Q: The target is a T9SS type A sorting domain-containing protein from Chryseobacterium.

Target sequence: MKSGQKLNIAIKNAKRNLKAEIYDMTGQLLTAARGSVEEINKKVNDRMQNLKTGIYIISIYDEDTSLYQSKIIKE

Starting nanobody binder, numbered sequentially: QVQLQESGGGLVQAGGSLRLSCAASGTILSLDANGWYRQAPGKERELVAGITDDDGTSYADSVKSRFTISRDNAKNTVYLQMNSLKPEDTAVYYCAAVGLGRRISTYWGQGTQVTVSS

Predicted complex (target, then binder):
């Protein structure tokens, strides 16, 4: 993911109260956000724009169920 | 559980090269990304290079074109080739790894010292 690029996170049958978490490779939680898929996409993208070069993990949950996990390269 | 073991550190003259190795072992080796971090005395630990299981790479600006991260899946080993070393590269280098799942799992090696003399 280069500076200025945006992620497009798609989750089928998603509820409106998802939880998204962003971690770095040290396991540090950098942000947590709640909302619909659309709100999560906005909040995750806003946070990612301010992160340094590295590898980050984005996890999105519906309560106890993991719906999405990805590793993102920020350049 | 996954264990990471670094090797290949040492003392080298400026302009020289070193290759660091990070060997992974454990019951299940399902690692989604690996990275090298470094920490010099009095400084924060910083990312040097990272690699994903689909061979995407990321490098700190200070090491681009000089350092190369690579992976040998048959040996469960990640490498950092460090060329054109500078005294500013002096640090303890740590191997790191992450595994995805219901909860992310993160792993660290013990660190290996790299010292670059002028």
């Amino acid at each position: 993911m280069k500076s200025g690029q945006k992620l497009n996170i798609a989750i089928k049958n998603a509820k409106r109260n998802l939880k998204a978490e962003i971690y770095d490779m040290t396991g540090q939680l950098l942000t947590a956000a709640r909302g619909s898929v659309e709100e999560i996409n906005k909040k995750v993208n806003d946070r990612m724009q301010n992160l340094k070069t590295g590898i980050y993990i984005i996890s999105i949950y519906d309560e106890d169920t993991s719906l999405y996990q990805s590793k993102i390269i920020k350049e | 559980q996954v264990q990471l073991q670094e090797s290949g550190g040492g003392l080298v003259q400026a302009g020289g090269s070193l290759r660091l190795s990070c060997a992974a072992s454990g019951t299940i080796l399902s690692l989604d990304a690996n990275g090298w971090y470094r920490q010099a005395p009095g400084k924060e630990r910083e990312l040097v290079a990272g690699i994903t299981d689909d061979d995407g790479t990321s490098y700190a600006d200070s090491v681009k074109s000089r350092f190369t991260i690579s992976r040998d899946n048959a040996k469960n080993t990640v490498y950092l080739q460090m060329n054109s070393l500078k005294p500013e590269d002096t640090a303890v280098y740590y191997c790191a790894a992450v595994g995805l799942g219901r909860r992310i799992s993160t792993y660290w090696g013990q660190g290996t010292q790299v010292t670059v003399s002028s």

A: All structures and binding effects here are computed estimates that experiments would have to confirm.

Q: Imagine a variant differing only by Ile104Ser, in the binder's CDR3. How would its affinity compare?

A: Lower affinity is predicted. Ile104 packs against the target's Tyr23 and Ile57, whereas serine only grazes the surface, probably too small and polar for this hydrophobic patch. Binder Arg102 also loses a hydrogen bond, though Thr106 gains one.

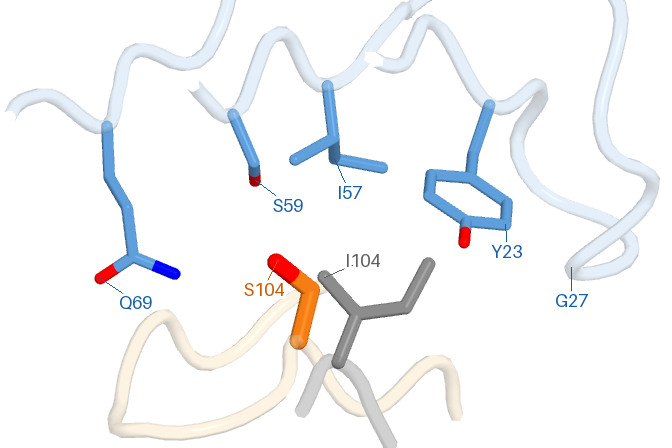
Ile104Ser near target Tyr23 and Ile57, with the old side chain gray, the new one orange and target residues blue. Only one of the repeated predictions is pictured each time, with dashes for its possible hydrogen bonds; the discussion ignores those that don't recur across predictions.

Q: Are Asp32Gln and Ala33Leu in CDR1, with Thr52Trp in CDR2, favourable or unfavourable?

A: Strongly unfavourable, by prediction. The original residues touch the target's Met25, Ile55, Lys71 and Ile73, but the variant cannot be placed reliably. Crowding is plausible, though no single mutation can be blamed.

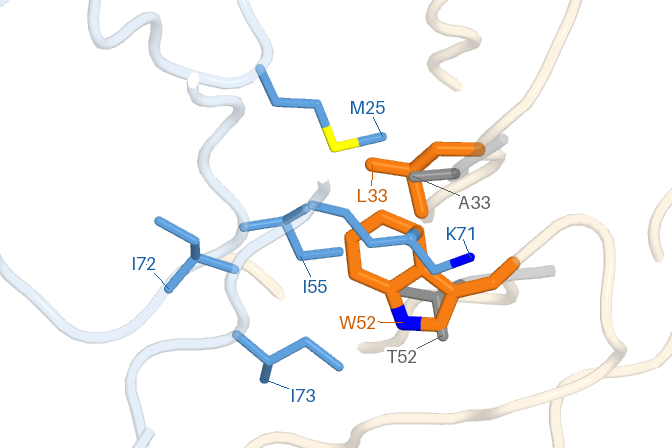
Thr52Trp and Ala33Leu with target Met25, Ile55, Lys71 and Ile73.

Q: Do Gly56Asn, Ile104Val and Thr106Trp together weaken or strengthen binding?

A: Neither; predicted binding is steady. Asn56 meets target Ile73, and Trp106 spreads across target Tyr23 and Met25 to Gly27, hydrogen-bonding to Asp24's backbone. Val104 keeps target Ile57 but loses Tyr23. Gains and losses may cancel, and the starting sequence remains the working design.

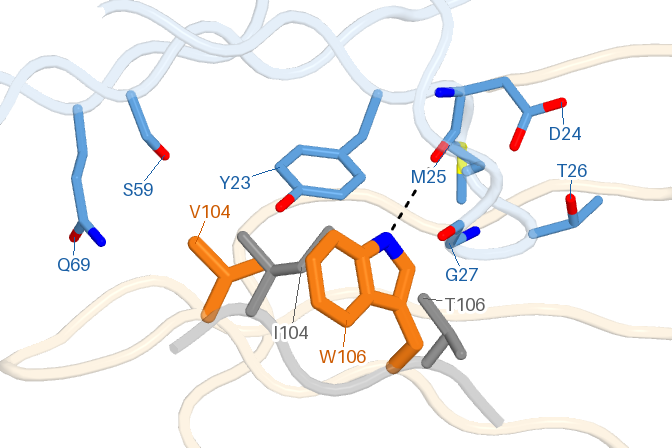
Thr106Trp and Ile104Val with target Tyr23 through Gly27.

Q: Is Asp53Asn, in CDR2, an improvement?

A: No, it is predicted to be on par. A salt bridge to target Lys71 becomes a hydrogen bond, suggesting that a neutral polar partner suffices.

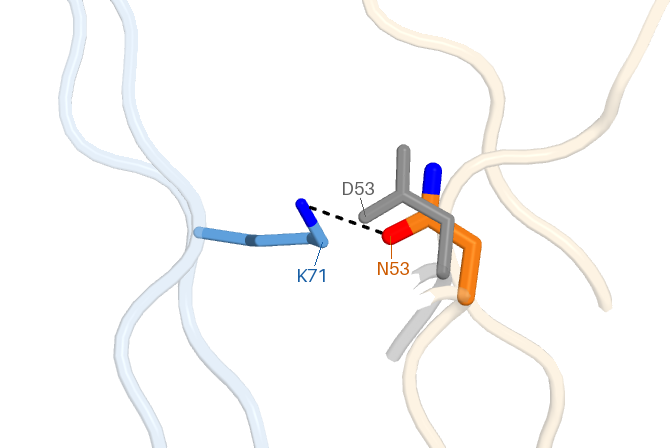
Asp53Asn beside target Lys71.

Q: Does Ile104Asp hurt or help?

A: It hurts predicted binding. Where isoleucine rests on target Tyr23 and Ile57, aspartate leaves no dependable model of the complex. As with serine, losing hydrophobic cover is the likely cost.

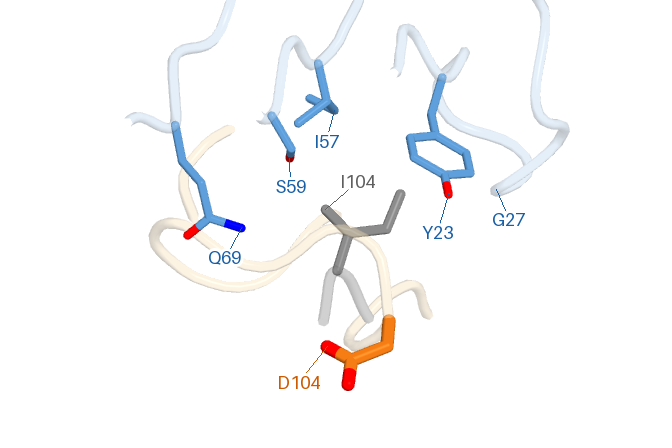
Ile104Asp with target Tyr23 and Ile57.

Q: How would affinity compare with Ala33Ile alone?

A: Higher affinity is predicted, and this becomes the working design. Alanine reaches only target Met25, while isoleucine also reaches Ile55, Ile57 and the long side chain of Lys71. Filling this largely nonpolar space apparently outweighs the contacts that binder Thr52 and Val98 give up.

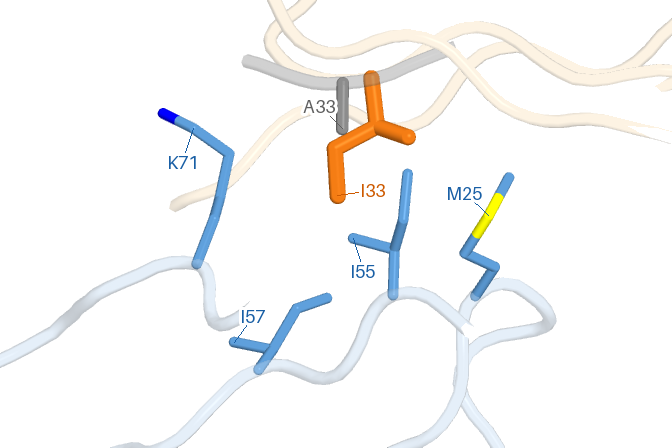
Ala33Ile among target Met25, Ile55, Ile57 and Lys71.

Q: Are Thr57Val and Ser58Pro in CDR2, with Gly101Glu in CDR3, favourable?

A: They are computed to be very unfavourable. Val57 loses a faint touch on target Ile73. Pro58 gains packing there but drops serine's hydrogen bond to target Gly54, and Glu101 loses glycine's backbone hydrogen bond to target Gln69. Their separate effects are unknown.

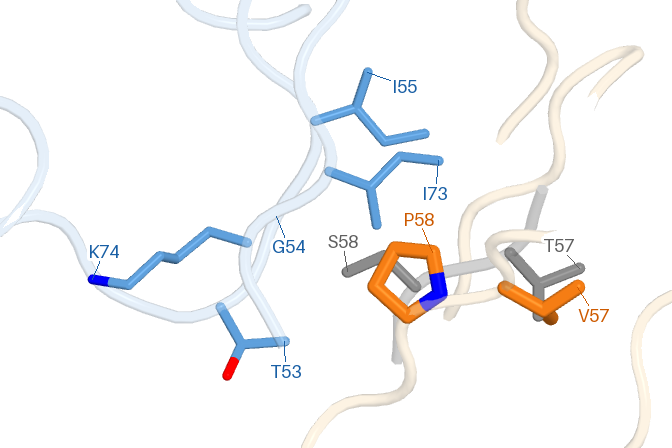
Ser58Pro and Thr57Val near target Gly54, Ile55 and Ile73.

Q: Does Ser58Ala weaken or strengthen binding?

A: It strengthens predicted binding and joins the working design. Alanine still lies against target Gly54 but gives up serine's hydrogen bond to that backbone and its packing on Ile55. Those contacts don't explain the gain, though the hydrogen bond is evidently dispensable.

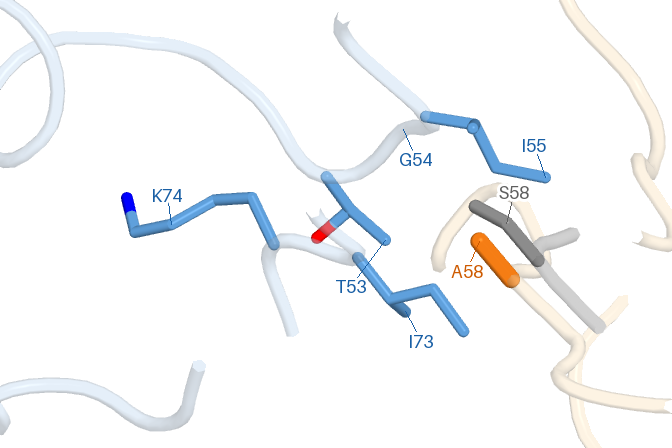
Ser58Ala near target Gly54 and Ile55.

Q: Is a variant with Ile51Val, Val98Gln and Leu100Tyr an improvement?

A: No, it is predicted to be a big step backward. Binder position 51 brushes target Ile55 either way. Gln98 keeps target Met25 and adds a hydrogen bond to Asp24's backbone, while Tyr100 adds Gln69 to leucine's Ile57 and Lys71. Binder Thr106 loses its bond to Met25's backbone. The larger, more polar CDR3 side chains may fit poorly despite their extra contacts.

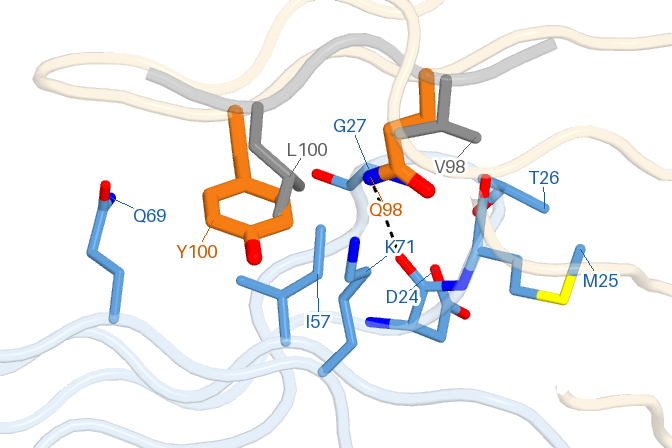
Leu100Tyr and Val98Gln with target Asp24, Met25, Ile57, Gln69 and Lys71.

Q: Do Leu31Phe and Asn34Met in CDR1, with Asp55Gly in CDR2, hurt or help?

A: They help, according to the prediction, and all three enter the working design. Before and after, binder positions 31 and 55 make no lasting contact, and 34 only skims target Met25. An effect on loop shape is possible, but the contacts offer no explanation.

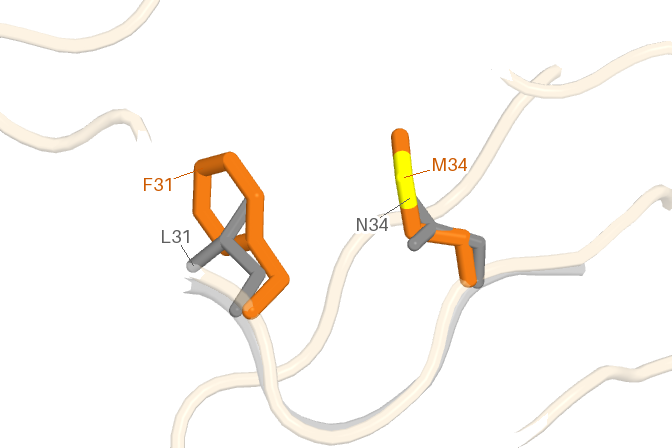
Asn34Met and Leu31Phe, with no target residue close enough to draw.

Q: How would affinity compare with Asp53Asn in this working design?

A: Comparable affinity is expected. Again a hydrogen bond to target Lys71 replaces the salt bridge, so the charge seems optional. Asp53 stays.

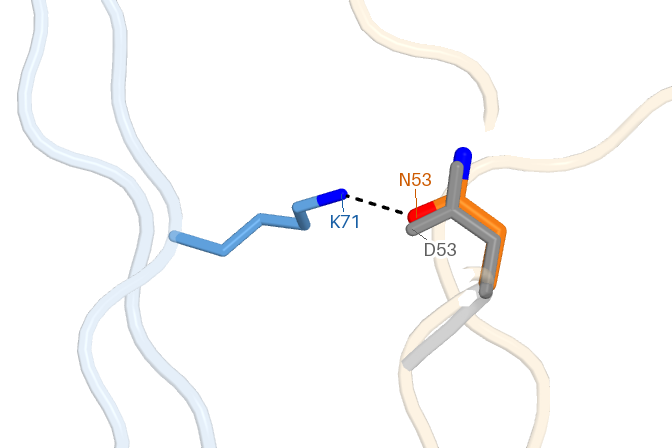
Asp53Asn next to target Lys71.

Q: Is Leu29Phe, in CDR1, favourable or unfavourable?

A: Neither; it looks neutral in the model. Neither side chain settles against the target, so the ring presumably has nothing to add.

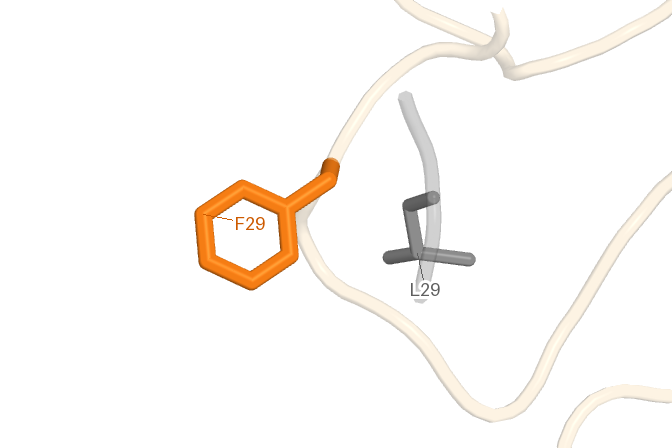
Leu29Phe, with the old binder laid onto the new pose and no target residue within drawing range.

Q: Does neighbouring Ile28Thr weaken or strengthen binding?

A: Predicted binding holds steady. Neither residue has a stable target contact, which probably explains why the added polarity matters little.

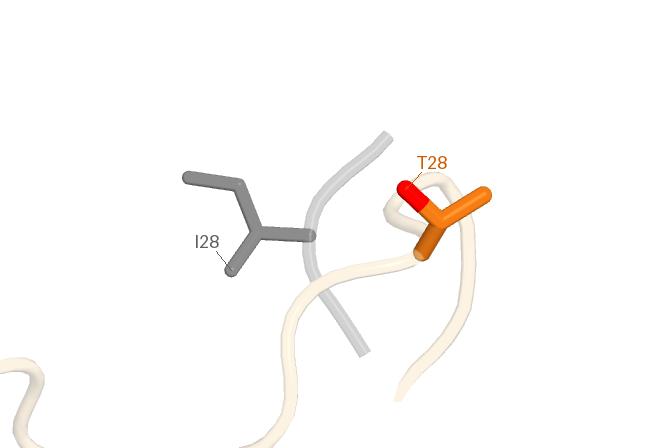
Ile28Thr, with the old binder laid onto the new pose and no target residue near enough to show.

Q: Is Arg103Pro, in CDR3, an improvement?

A: No, it is computed to be on par and is not kept. Neither residue engages the target. Binder Arg102 picks up target Tyr61 and Glu63's backbone, while binder Leu47 loses Met25, with no apparent net benefit.

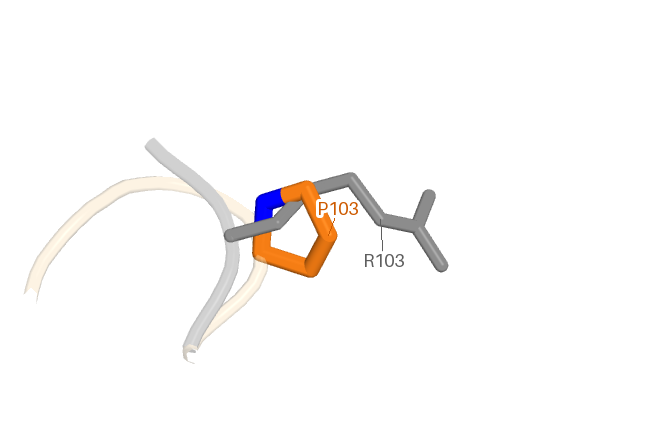
Arg103Pro, with no target residue close enough to draw.

Q: Does Thr106Glu hurt or help?

A: It hurts predicted binding badly. Glutamate still touches target Thr26 but loses threonine's hydrogen bond to Met25's backbone, and binder Val98 slips off Met25. Since tryptophan was tolerated in a combination, charge and the missing bond seem likelier causes than size.

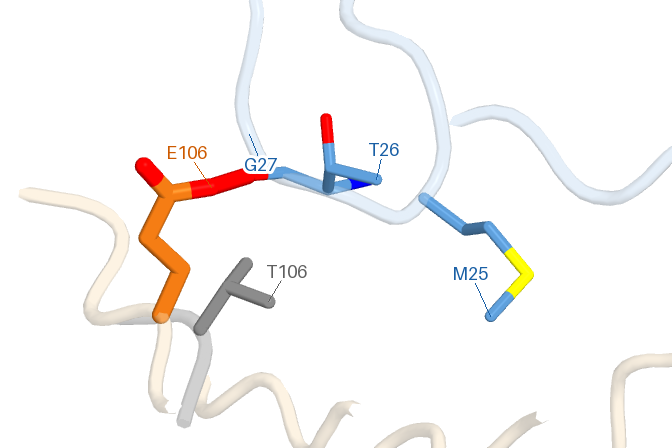
Thr106Glu beside target Met25, Thr26 and Gly27.

Q: How would affinity compare with Leu100His?

A: Lower affinity is expected. Leucine lies across target Ile57, Gln69 and Lys71, whereas histidine holds none of them steadily. Its polar ring probably suits that surface less well than an aliphatic chain.

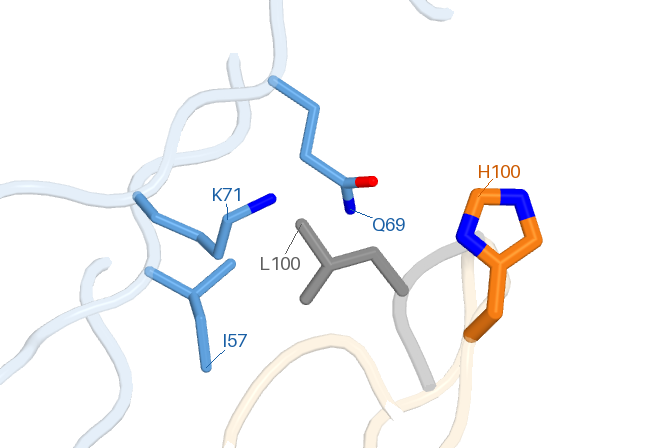
Leu100His with target Ile57, Gln69 and Lys71.

Q: Are Met34Asn, Thr52Ile and Thr106Asn favourable together?

A: They are predicted to be unfavourable. Asn34, a reversion, still skims target Met25, and Ile52 keeps threonine's contacts with target Ile55, Lys71 and Ile73. Asn106 bonds to the backbone of target Thr26 instead of Met25. Such small shifts don't identify a cause.

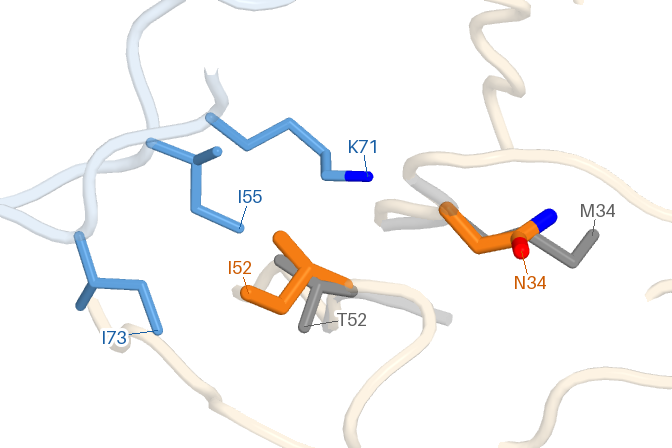
Thr52Ile and Met34Asn with target Ile55, Lys71 and Ile73.

Q: Do Ile33Val, Tyr59Leu and Ile104Asp weaken or strengthen binding?

A: They greatly weaken predicted binding. Val33 no longer reaches target Ile57, Asp104 leaves both Tyr23 and Ile57, and position 59 grazes target Thr53 either way. A new salt bridge from binder Arg103 to target Glu21 fails to compensate. Ile104Asp was unfavourable alone, so it probably contributes.

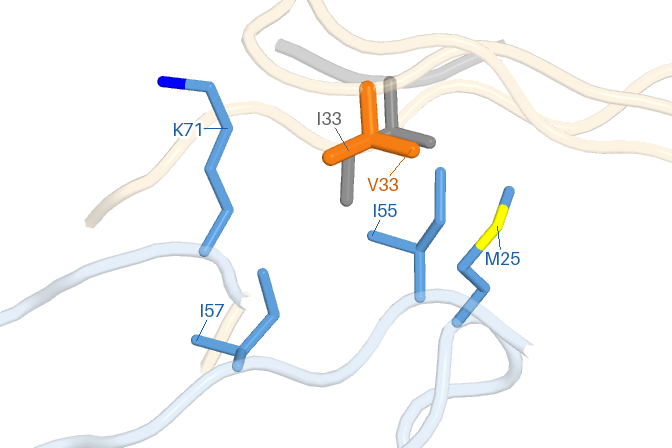
Ile33Val among target Met25, Ile55, Ile57 and Lys71.

Q: Which design is best overall?

A: The one carrying Leu31Phe, Ala33Ile, Asn34Met, Asp55Gly and Ser58Ala. It is predicted to bind far better than the start, with a confidently modelled interface.

Final sequence: QVQLQESGGGLVQAGGSLRLSCAASGTILSFDIMGWYRQAPGKERELVAGITDDGGTAYADSVKSRFTISRDNAKNTVYLQMNSLKPEDTAVYYCAAVGLGRRISTYWGQGTQVTVSS

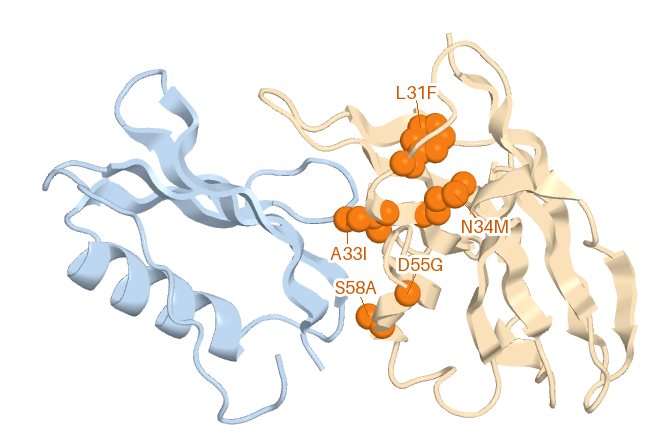
The final complex, with the target pale blue, the binder pale orange and side chains that differ from the start as orange spheres.

Q: What does this target want from a binder?

A: The predictions favor aliphatic side chains at binder positions 33, 100 and 104, covering target Ile57 and the nearby Tyr23, Met25 and Ile55. The target's Met25–Thr26 loop meets binder Tyr37, Leu47, Val98 and Trp108, plus Thr106 with its hydrogen bond to the loop's backbone. Binder Thr52 rests on target Ile55 and Ile73, and Gly101's backbone bonds to Gln69. Target Lys71 pairs with binder Asp32 and Asp53, though asparagine serves at 53. Alanine is preferred to serine at 58, while binder positions 28, 29 and 103 tolerate the changes tried.

The predictions disfavor serine or aspartate at 104, histidine at 100 and glutamate at 106, and extra contacts alone do not guarantee a better design.